# Reshaping a nanobody against cytochrome c oxidase assembly factor 6

The target, cytochrome c oxidase assembly factor 6 from Perkinsela sp. CCAP 1560/4: MGKALEQREKCWSTRDEYFKCIDDPSNFGLPKEDDVCLSLQLAYENSCPESWVKYFQQKKDRDYLISAQAQIGELR

The starting nanobody: QVQLQESGGGLVQAGGSLRLSCTASGRTFSGYAMGWFRQAPGKDREFVAAIFKSGLGIDNAGSVKGRFTISRDNAKNTVYLQMNSLKPEDTAVYYCAAGRRIPTVGEEGFSYWGQGTQVTVSS

Co-folded model of the target and the binder:
């Protein structure tokens, strides 16, 4: 029980830190040789079950799609 | 880390088709959305299409009107742009790009860029 809760908490915490990194505008356009979010991606993928990583990524992609469609309207 | 190489550009007659490919190298490709931009002479770089890891895609319907189809093969680390019904106004250098964030379909959402491949559509 406590070990499973700790593992779930670590999974969610690393997920949130990774998603915060990739959504942070200050990280856009950074030098290509150094991806500042890579270590967070690895921590997240190593802390969460693979099926959860897949699920969270699908949800994130859907949210991005909705936002991108709105921005395409603004580009016009 | 991530390196992008475009191929498949060239000269084609109006009404024709081309398929562009972009191969990415690097472990971080699996966490990236992939996209295509284009830049005609004297114009700003324009968003064409993007595709997420999950296979969800989006295009700039105002400029390409469903004539272009983006797809990806994650096993080969490759993204494709199938361009059909090509018009002279599609003439541009086409750039492959990769980024972790696509809510911004402008260039600022993409961290890695290829060197570009020329597409020339003659009338």
């Amino acid at each position: 029980m406590g070990k499973a809760l700790e593992q779930r908490e670590k999974c969610w915490s690393t997920r949130d830190e990774y998603f915060k990194c990739i959504d942070d505008p200050s990280n856009f356009g950074l030098p290509k040789e150094d991806d500042v979010c890579l270590s967070l991606q690895l921590a997240y993928e190593n802390s969460c079950p693979e099926s959860w990583v897949k699920y969270f990524q699908q949800k994130k992609d859907r949210d991005y799609l909705i936002s991108a469609q709105a921005q395409i309207g603004e580009l016009r | 880390q991530v390196q992008l190489q475009e191929s498949g550009g060239g000269l084609v007659q109006a009404g024709g088709s081309l398929r562009l490919s972009c191969t990415a190298s690097g472990r971080t490709f699996s966490g990236y959305a992939m996209g295509w931009f284009r830049q005609a002479p004297g114009k700003d770089r324009e968003f064409v299409a993007a595709i997420f890891k999950s296979g969800l895609g989006i295009d700039n319907a105002g400029s390409v009107k469903g004539r272009f189809t983006i797809s990806r093969d994650n096993a080969k680390n490759t993204v494709y742009l199938q361009m059909n019904s090509l018009k002279p106004e599609d003439t541009a250098v086409y750039y492959c790009a990769a980024g972790r964030r696509i809510p911004t379909v402008g260039e600022e959402g993409f961290s890695y860029w290829g060197q570009g491949t020329q597409v020339t559509v003659s009338s």

The site spans several target helices and a loop. The binder's CDR2 lies along the helix bearing Asp61, Tyr64 and Leu65, while CDR3 also reaches the target's Tyr18, Ile22, Phe28, Asp35 and Gln41. Numbering is sequential along each chain, not by an antibody scheme.

All structures and binding outcomes here come from prediction, not measurement. Each round makes replacements in the binder and is compared with the reference, the best design so far.

## 1. What do S30N, F52I and P103G do together?

Ser30 has no steady partner, Phe52 rests on the target's Asp61, Tyr64 and Leu65, and Pro103 touches its Tyr64 and makes a backbone hydrogen bond to its Gln71. The variant ranks worse and cannot be placed with confidence. Losing an aromatic ring and a rigid proline may both contribute.

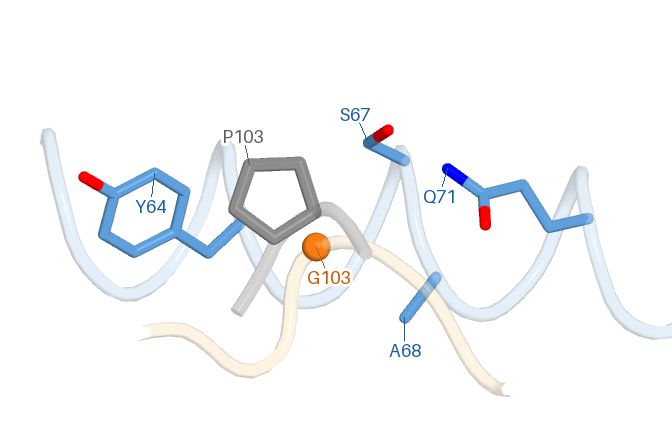
P103G near the target's Tyr64 and Gln71, with the old side chain in gray, the new in orange and target residues in blue. These views use one predicted model apiece and draw its polar contacts as dashes; some don't hold up in repeat predictions, and the text doesn't count them.

## 2. How do G57W, I102P and F110Y fare?

Gly57 grazes the target's Leu65, Ile102 grazes its Tyr64 and Ala68, and Phe110 has no lasting contact. This design ranks far better and becomes the reference, carrying all three replacements forward.

Trp57 covers the target's Asp61, Arg62 and Leu65, Pro102 sits against its Tyr64, and Tyr110 stays free. The pose shifts: binder Thr28 and Ser30 gain hydrogen bonds to target Gln41 and Glu45, while binder Ile58 leaves the helix. A broad indole and a stiffer CDR3 are plausible causes, but neither is isolated.

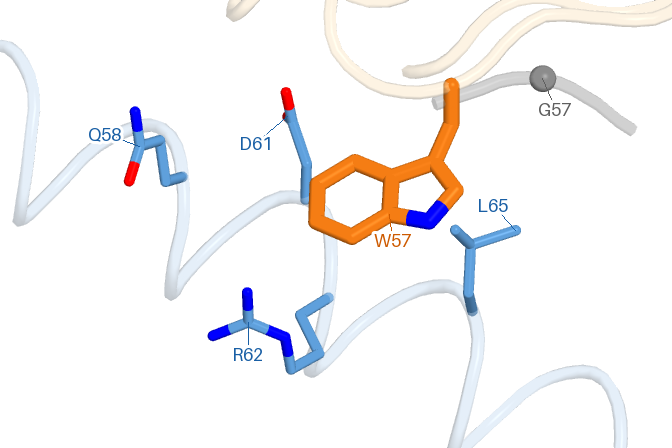
G57W beside the target's Asp61, Arg62 and Leu65.

## 3. What is the effect of T104A?

Thr104, in CDR3, has no regular contact with the target. The replacement is computed to be unfavorable. Alanine makes none either, so contacts do not explain the result.

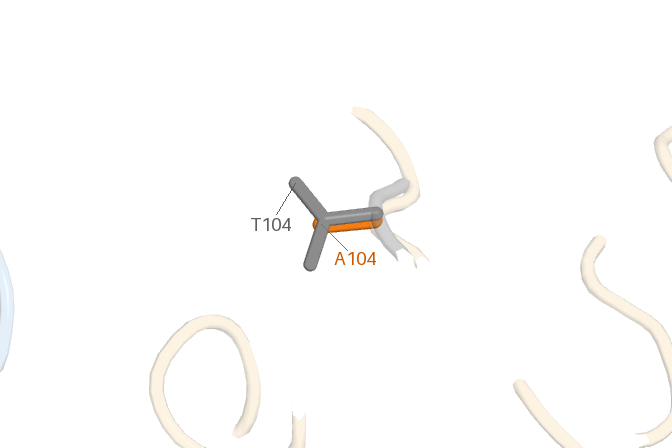
T104A, with no target residue close enough to draw.

## 4. What happens with R101Y?

Arg101 lies against Phe28 in the target's loop. Tyrosine is predicted to be strongly deleterious, and no reliable pose emerges. Arginine's flexible, positively charged side chain probably suits this spot, near the target's Asp23, better than a neutral ring.

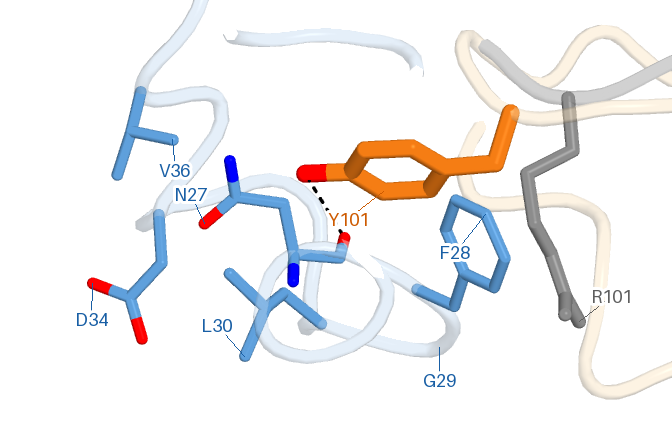
R101Y with the target's Asn27, Phe28 and Leu30.

## 5. What if R101Y comes with T28S and L56F?

Besides Arg101 on the target's Phe28, this involves Thr28, which touches the target's Leu38 and Gln41 and bonds to the latter through its backbone, and Leu56, on target Gln58. The combination ranks worse.

In a shifted pose, Tyr101 meets the target's Ile22 and Phe28, and Phe56 its Asp61, Arg62 and Leu65. Ser28 has no steady partner, and binder Ser30 loses target Glu45. The new aromatic packing apparently fails to repay the losses.

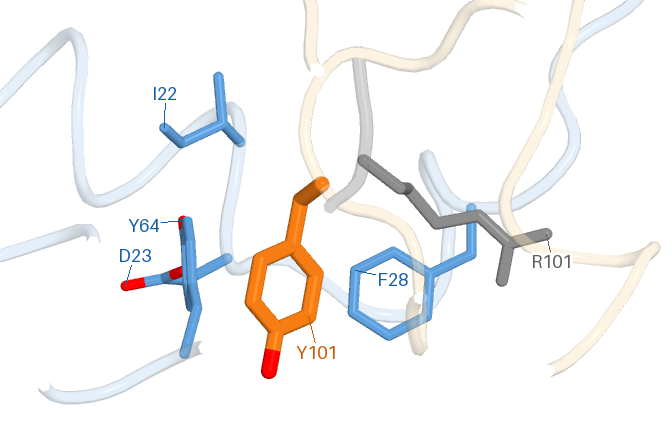
R101Y with the target's Ile22, Asp23 and Phe28.

## 6. And R101Y with G31E and S54D?

Gly31 brushes the target's Tyr18 and Gln41, Ser54 touches its Gln57 and Gln58 and hydrogen-bonds twice to its Asp61, and Arg101 lies on its Phe28. The set is computed to be highly unfavorable, with no trustworthy pose. Asp54 would face another carboxylate, a likely repulsion, though R101Y already does poorly alone.

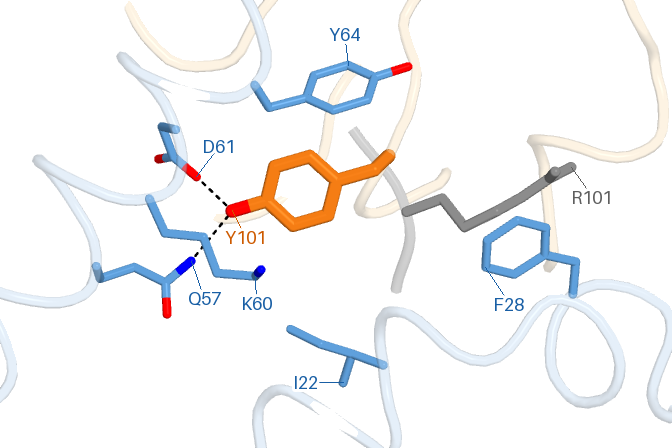
R101Y with the target's Ile22, Phe28 and Tyr64.

## 7. How does G31S do alone?

Gly31, in CDR1, only skims the target's Tyr18 and Gln41. Serine is expected to hurt considerably. It still skims Gln41, but the pose moves, and although binder Lys53 gains hydrogen bonds, binder Thr28 loses the target's Leu38 and Gln41. Glycine's small size or backbone freedom may let CDR1 seat itself.

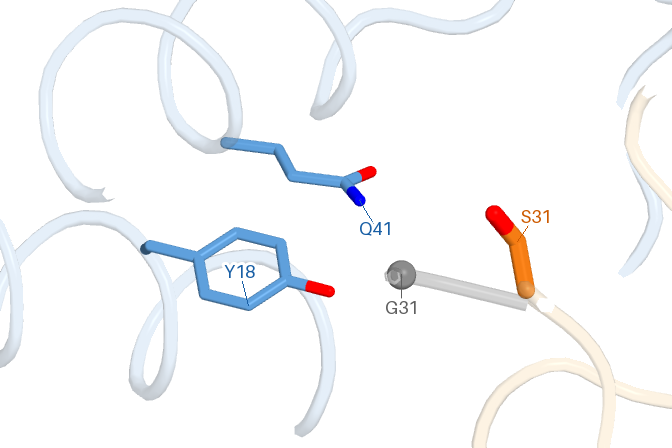
G31S beside the target's Tyr18 and Gln41.

## 8. What comes of Y32H, R100T and R101W?

Tyr32 hydrogen-bonds to the target's Asp35. Arg100 forms a salt bridge with that aspartate and bonds to the target's Tyr18 and Gln41, while Arg101 touches its Phe28. The variant ranks far worse.

It docks differently: His32 has no stable contact, Thr100 bonds to the target backbone at Asn27 and Gly29, and Trp101 meets the target's Ile22, Lys60 and Tyr64. Dismantling the network around Asp35 probably contributes.

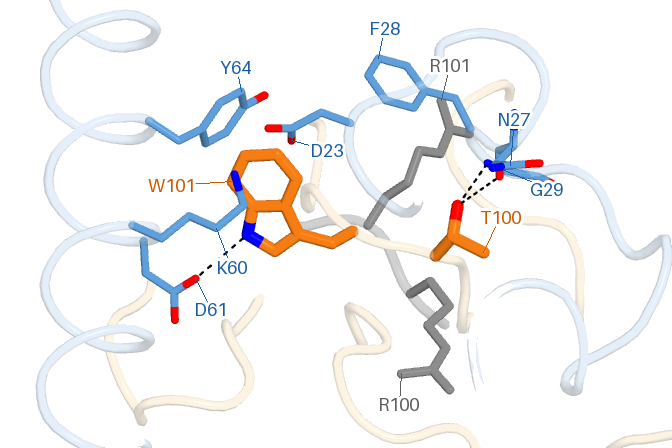
R100T and R101W among the target's Asn27, Gly29, Lys60 and Tyr64.

## 9. Where do G31S, F52L and P102E lead?

Gly31 lies just within reach of the target's Tyr18 and Gln41, Phe52 covers its Asp61, Tyr64 and Leu65, and Pro102 shares that tyrosine. The prediction is strongly deleterious. In a different pose, Ser31 grazes Gln41, Leu52 loses Tyr64, and Glu102 keeps it. G31S alone is costly, so the other two cannot be judged separately.

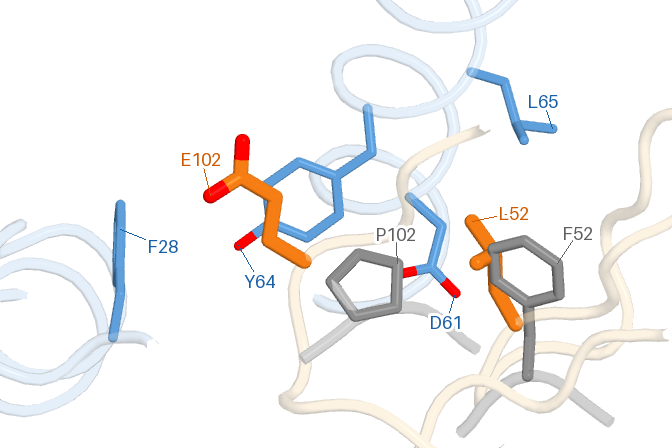
F52L and P102E near the target's Asp61, Tyr64 and Leu65.

## 10. What about R101I, S111T and Y112L?

Arg101 contacts the target's Phe28, and Ser111 brushes its Leu30 and Lys32. Tyr112 lies along that lysine and hydrogen-bonds to its backbone. The trio is expected to hurt badly, and its placement is uncertain. Leucine lacks tyrosine's hydroxyl and isoleucine lacks arginine's charge, so two holds on the target loop may fail together.

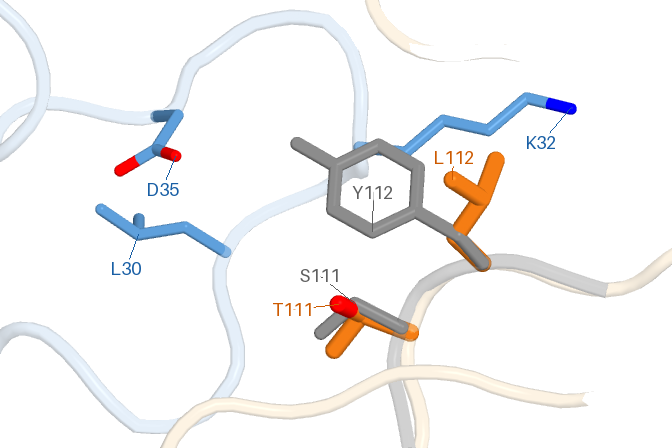
S111T and Y112L, laid onto the reference pose, with the target's Leu30, Lys32 and Asp35.

## 11. What does S111D do?

Ser111 has only glancing contact with the target's Leu30 and Lys32. The replacement is predicted to be neutral, and the reference stays. Asp111 merely grazes the target's Gly29 and Lys32, suggesting that the position is too peripheral for the charge to matter.

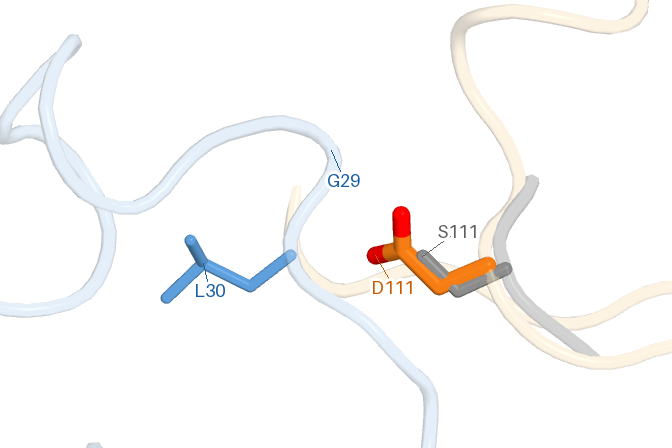
S111D near the target's Gly29 and Leu30.

## 12. How do L56I, W57G and R101Y combine?

Leu56 touches the target's Gln58, Trp57 its Asp61, Arg62 and Leu65, and Arg101 its Phe28. Together the replacements rank far worse.

Ile56 and Gly57 hardly reach the helix, and Tyr101 moves to the target's Ile22, Tyr64 and Asp61. The shift also costs CDR1 its bonds to target Gln41 and Glu45. This fits a useful role for Trp57, but R101Y clouds the comparison.

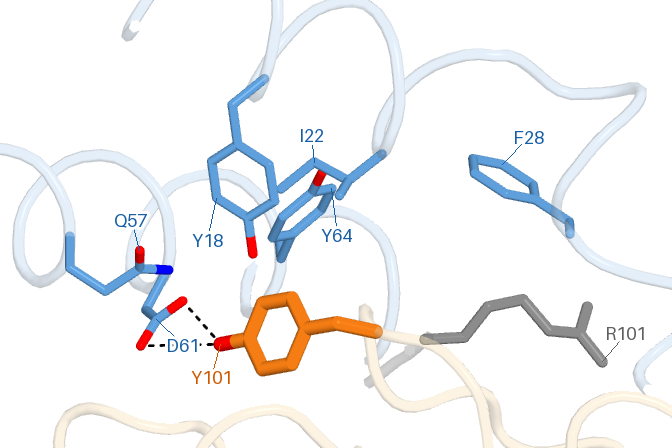
R101Y with the target's Ile22, Asp61 and Tyr64.

## 13. What follows from T28I, S54T and R101T?

Thr28 engages the target's Leu38 and Gln41, Ser54 its Gln57, Gln58 and Asp61, and Arg101 its Phe28. The result is computed to be very unfavorable.

Thr54 preserves both hydrogen bonds to Asp61, but Ile28 makes only faint contact and Thr101 nothing steady. As the pose shifts, binder Trp57 slips off the target's Asp61 and Arg62. These losses probably outweigh what is kept.

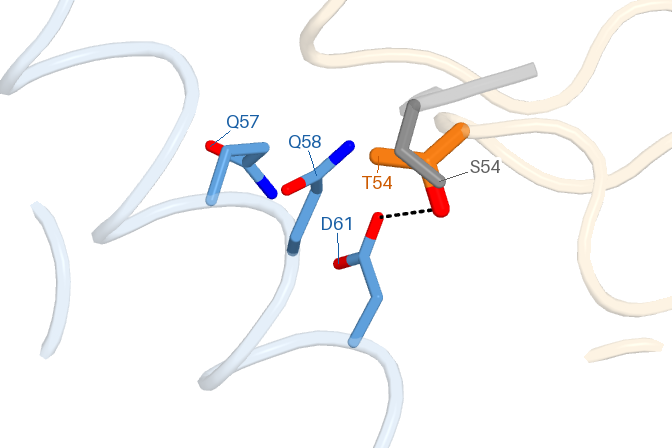
S54T with the target's Gln57, Gln58 and Asp61.

## 14. How does I58L fare?

In the reference, Ile58 of CDR2 has no persistent target contact. Leucine ranks far worse. It does pack against the target's Leu65, Ala68 and Ile72, but the binder shifts and CDR1 loses its bonds to target Gln41 and Glu45. Hydrophobic contact at one end of the site seems to come at the other end's expense.

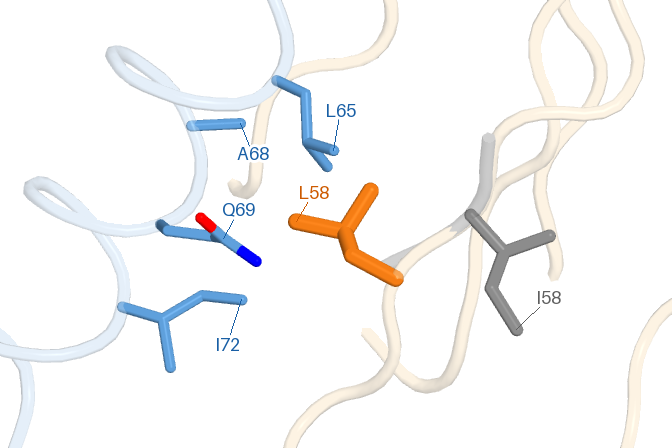
I58L, with the old binder laid onto the new pose, beside the target's Leu65, Ala68 and Ile72.

## 15. What does T28S do by itself?

Thr28 rests on the target's Leu38 and Gln41, with a backbone hydrogen bond to the glutamine. Serine is predicted to be beneficial and is kept in the new reference.

The backbone bond survives while the packing disappears, so contacts offer no clear reason for the gain. Dropping a methyl group may ease the fit in this pose; in round 5, the same serine comes with other replacements and a different position on the target.

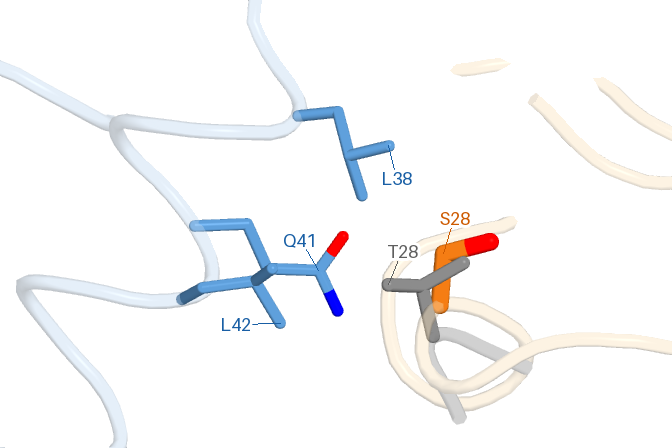
T28S beside the target's Leu38, Gln41 and Leu42.

## 16. What is the effect of S54L, R100I and S111M?

Ser54 bonds to the target's Asp61, and Ser111 just reaches its Leu30. Arg100 pairs with the target's Asp35, bonds to its Tyr18 and Gln41 and touches its Ile22. The set is expected to hurt greatly, and no dependable pose is found. Hydrophobic side chains at 54 and 100 cannot satisfy the two aspartates, a likely cause.

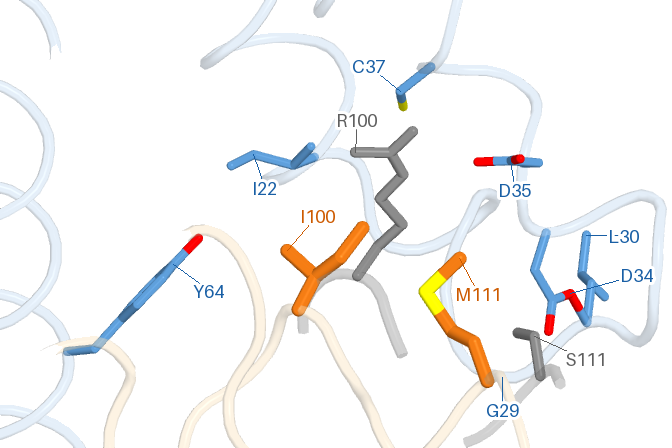
R100I and S111M with the target's Ile22, Leu30 and Asp35.

## What does this target want from a binder?

The best design comes from round 15 and carries T28S, G57W, I102P and F110Y: QVQLQESGGGLVQAGGSLRLSCTASGRSFSGYAMGWFRQAPGKDREFVAAIFKSGLWIDNAGSVKGRFTISRDNAKNTVYLQMNSLKPEDTAVYYCAAGRRPPTVGEEGYSYWGQGTQVTVSS

It ranks far better than the start, and its predicted interface is moderately confident.

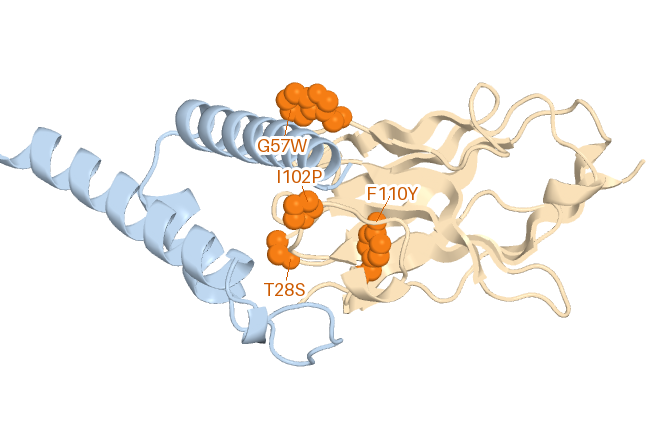
The final complex, with the target in pale blue, the binder in pale orange and changed side chains as orange spheres.

The predictions favor arginines at binder positions 100 and 101, forming salt bridges with the target's Asp35 and Asp23, flanked by Tyr32 and Tyr112 bonding to the target loop. On the helix bearing the target's Asp61, Tyr64 and Leu65, they favor broad rings at binder positions 52 and 57, a small hydroxyl at 54 and proline at 102. Of these residues, only Arg101 is tested alone.

In CDR1 they favor small residues: Ser28 and Ser30 reaching the target's Gln41 and Glu45, and glycine at 31. Binder position 111 tolerates aspartate, while Ile58 and Thr104 are best kept despite lacking steady contacts. The predictions argue against removing the arginines, putting acidic or hydrophobic groups opposite the target's aspartates, and adding packing that pulls CDR1 away from its partners.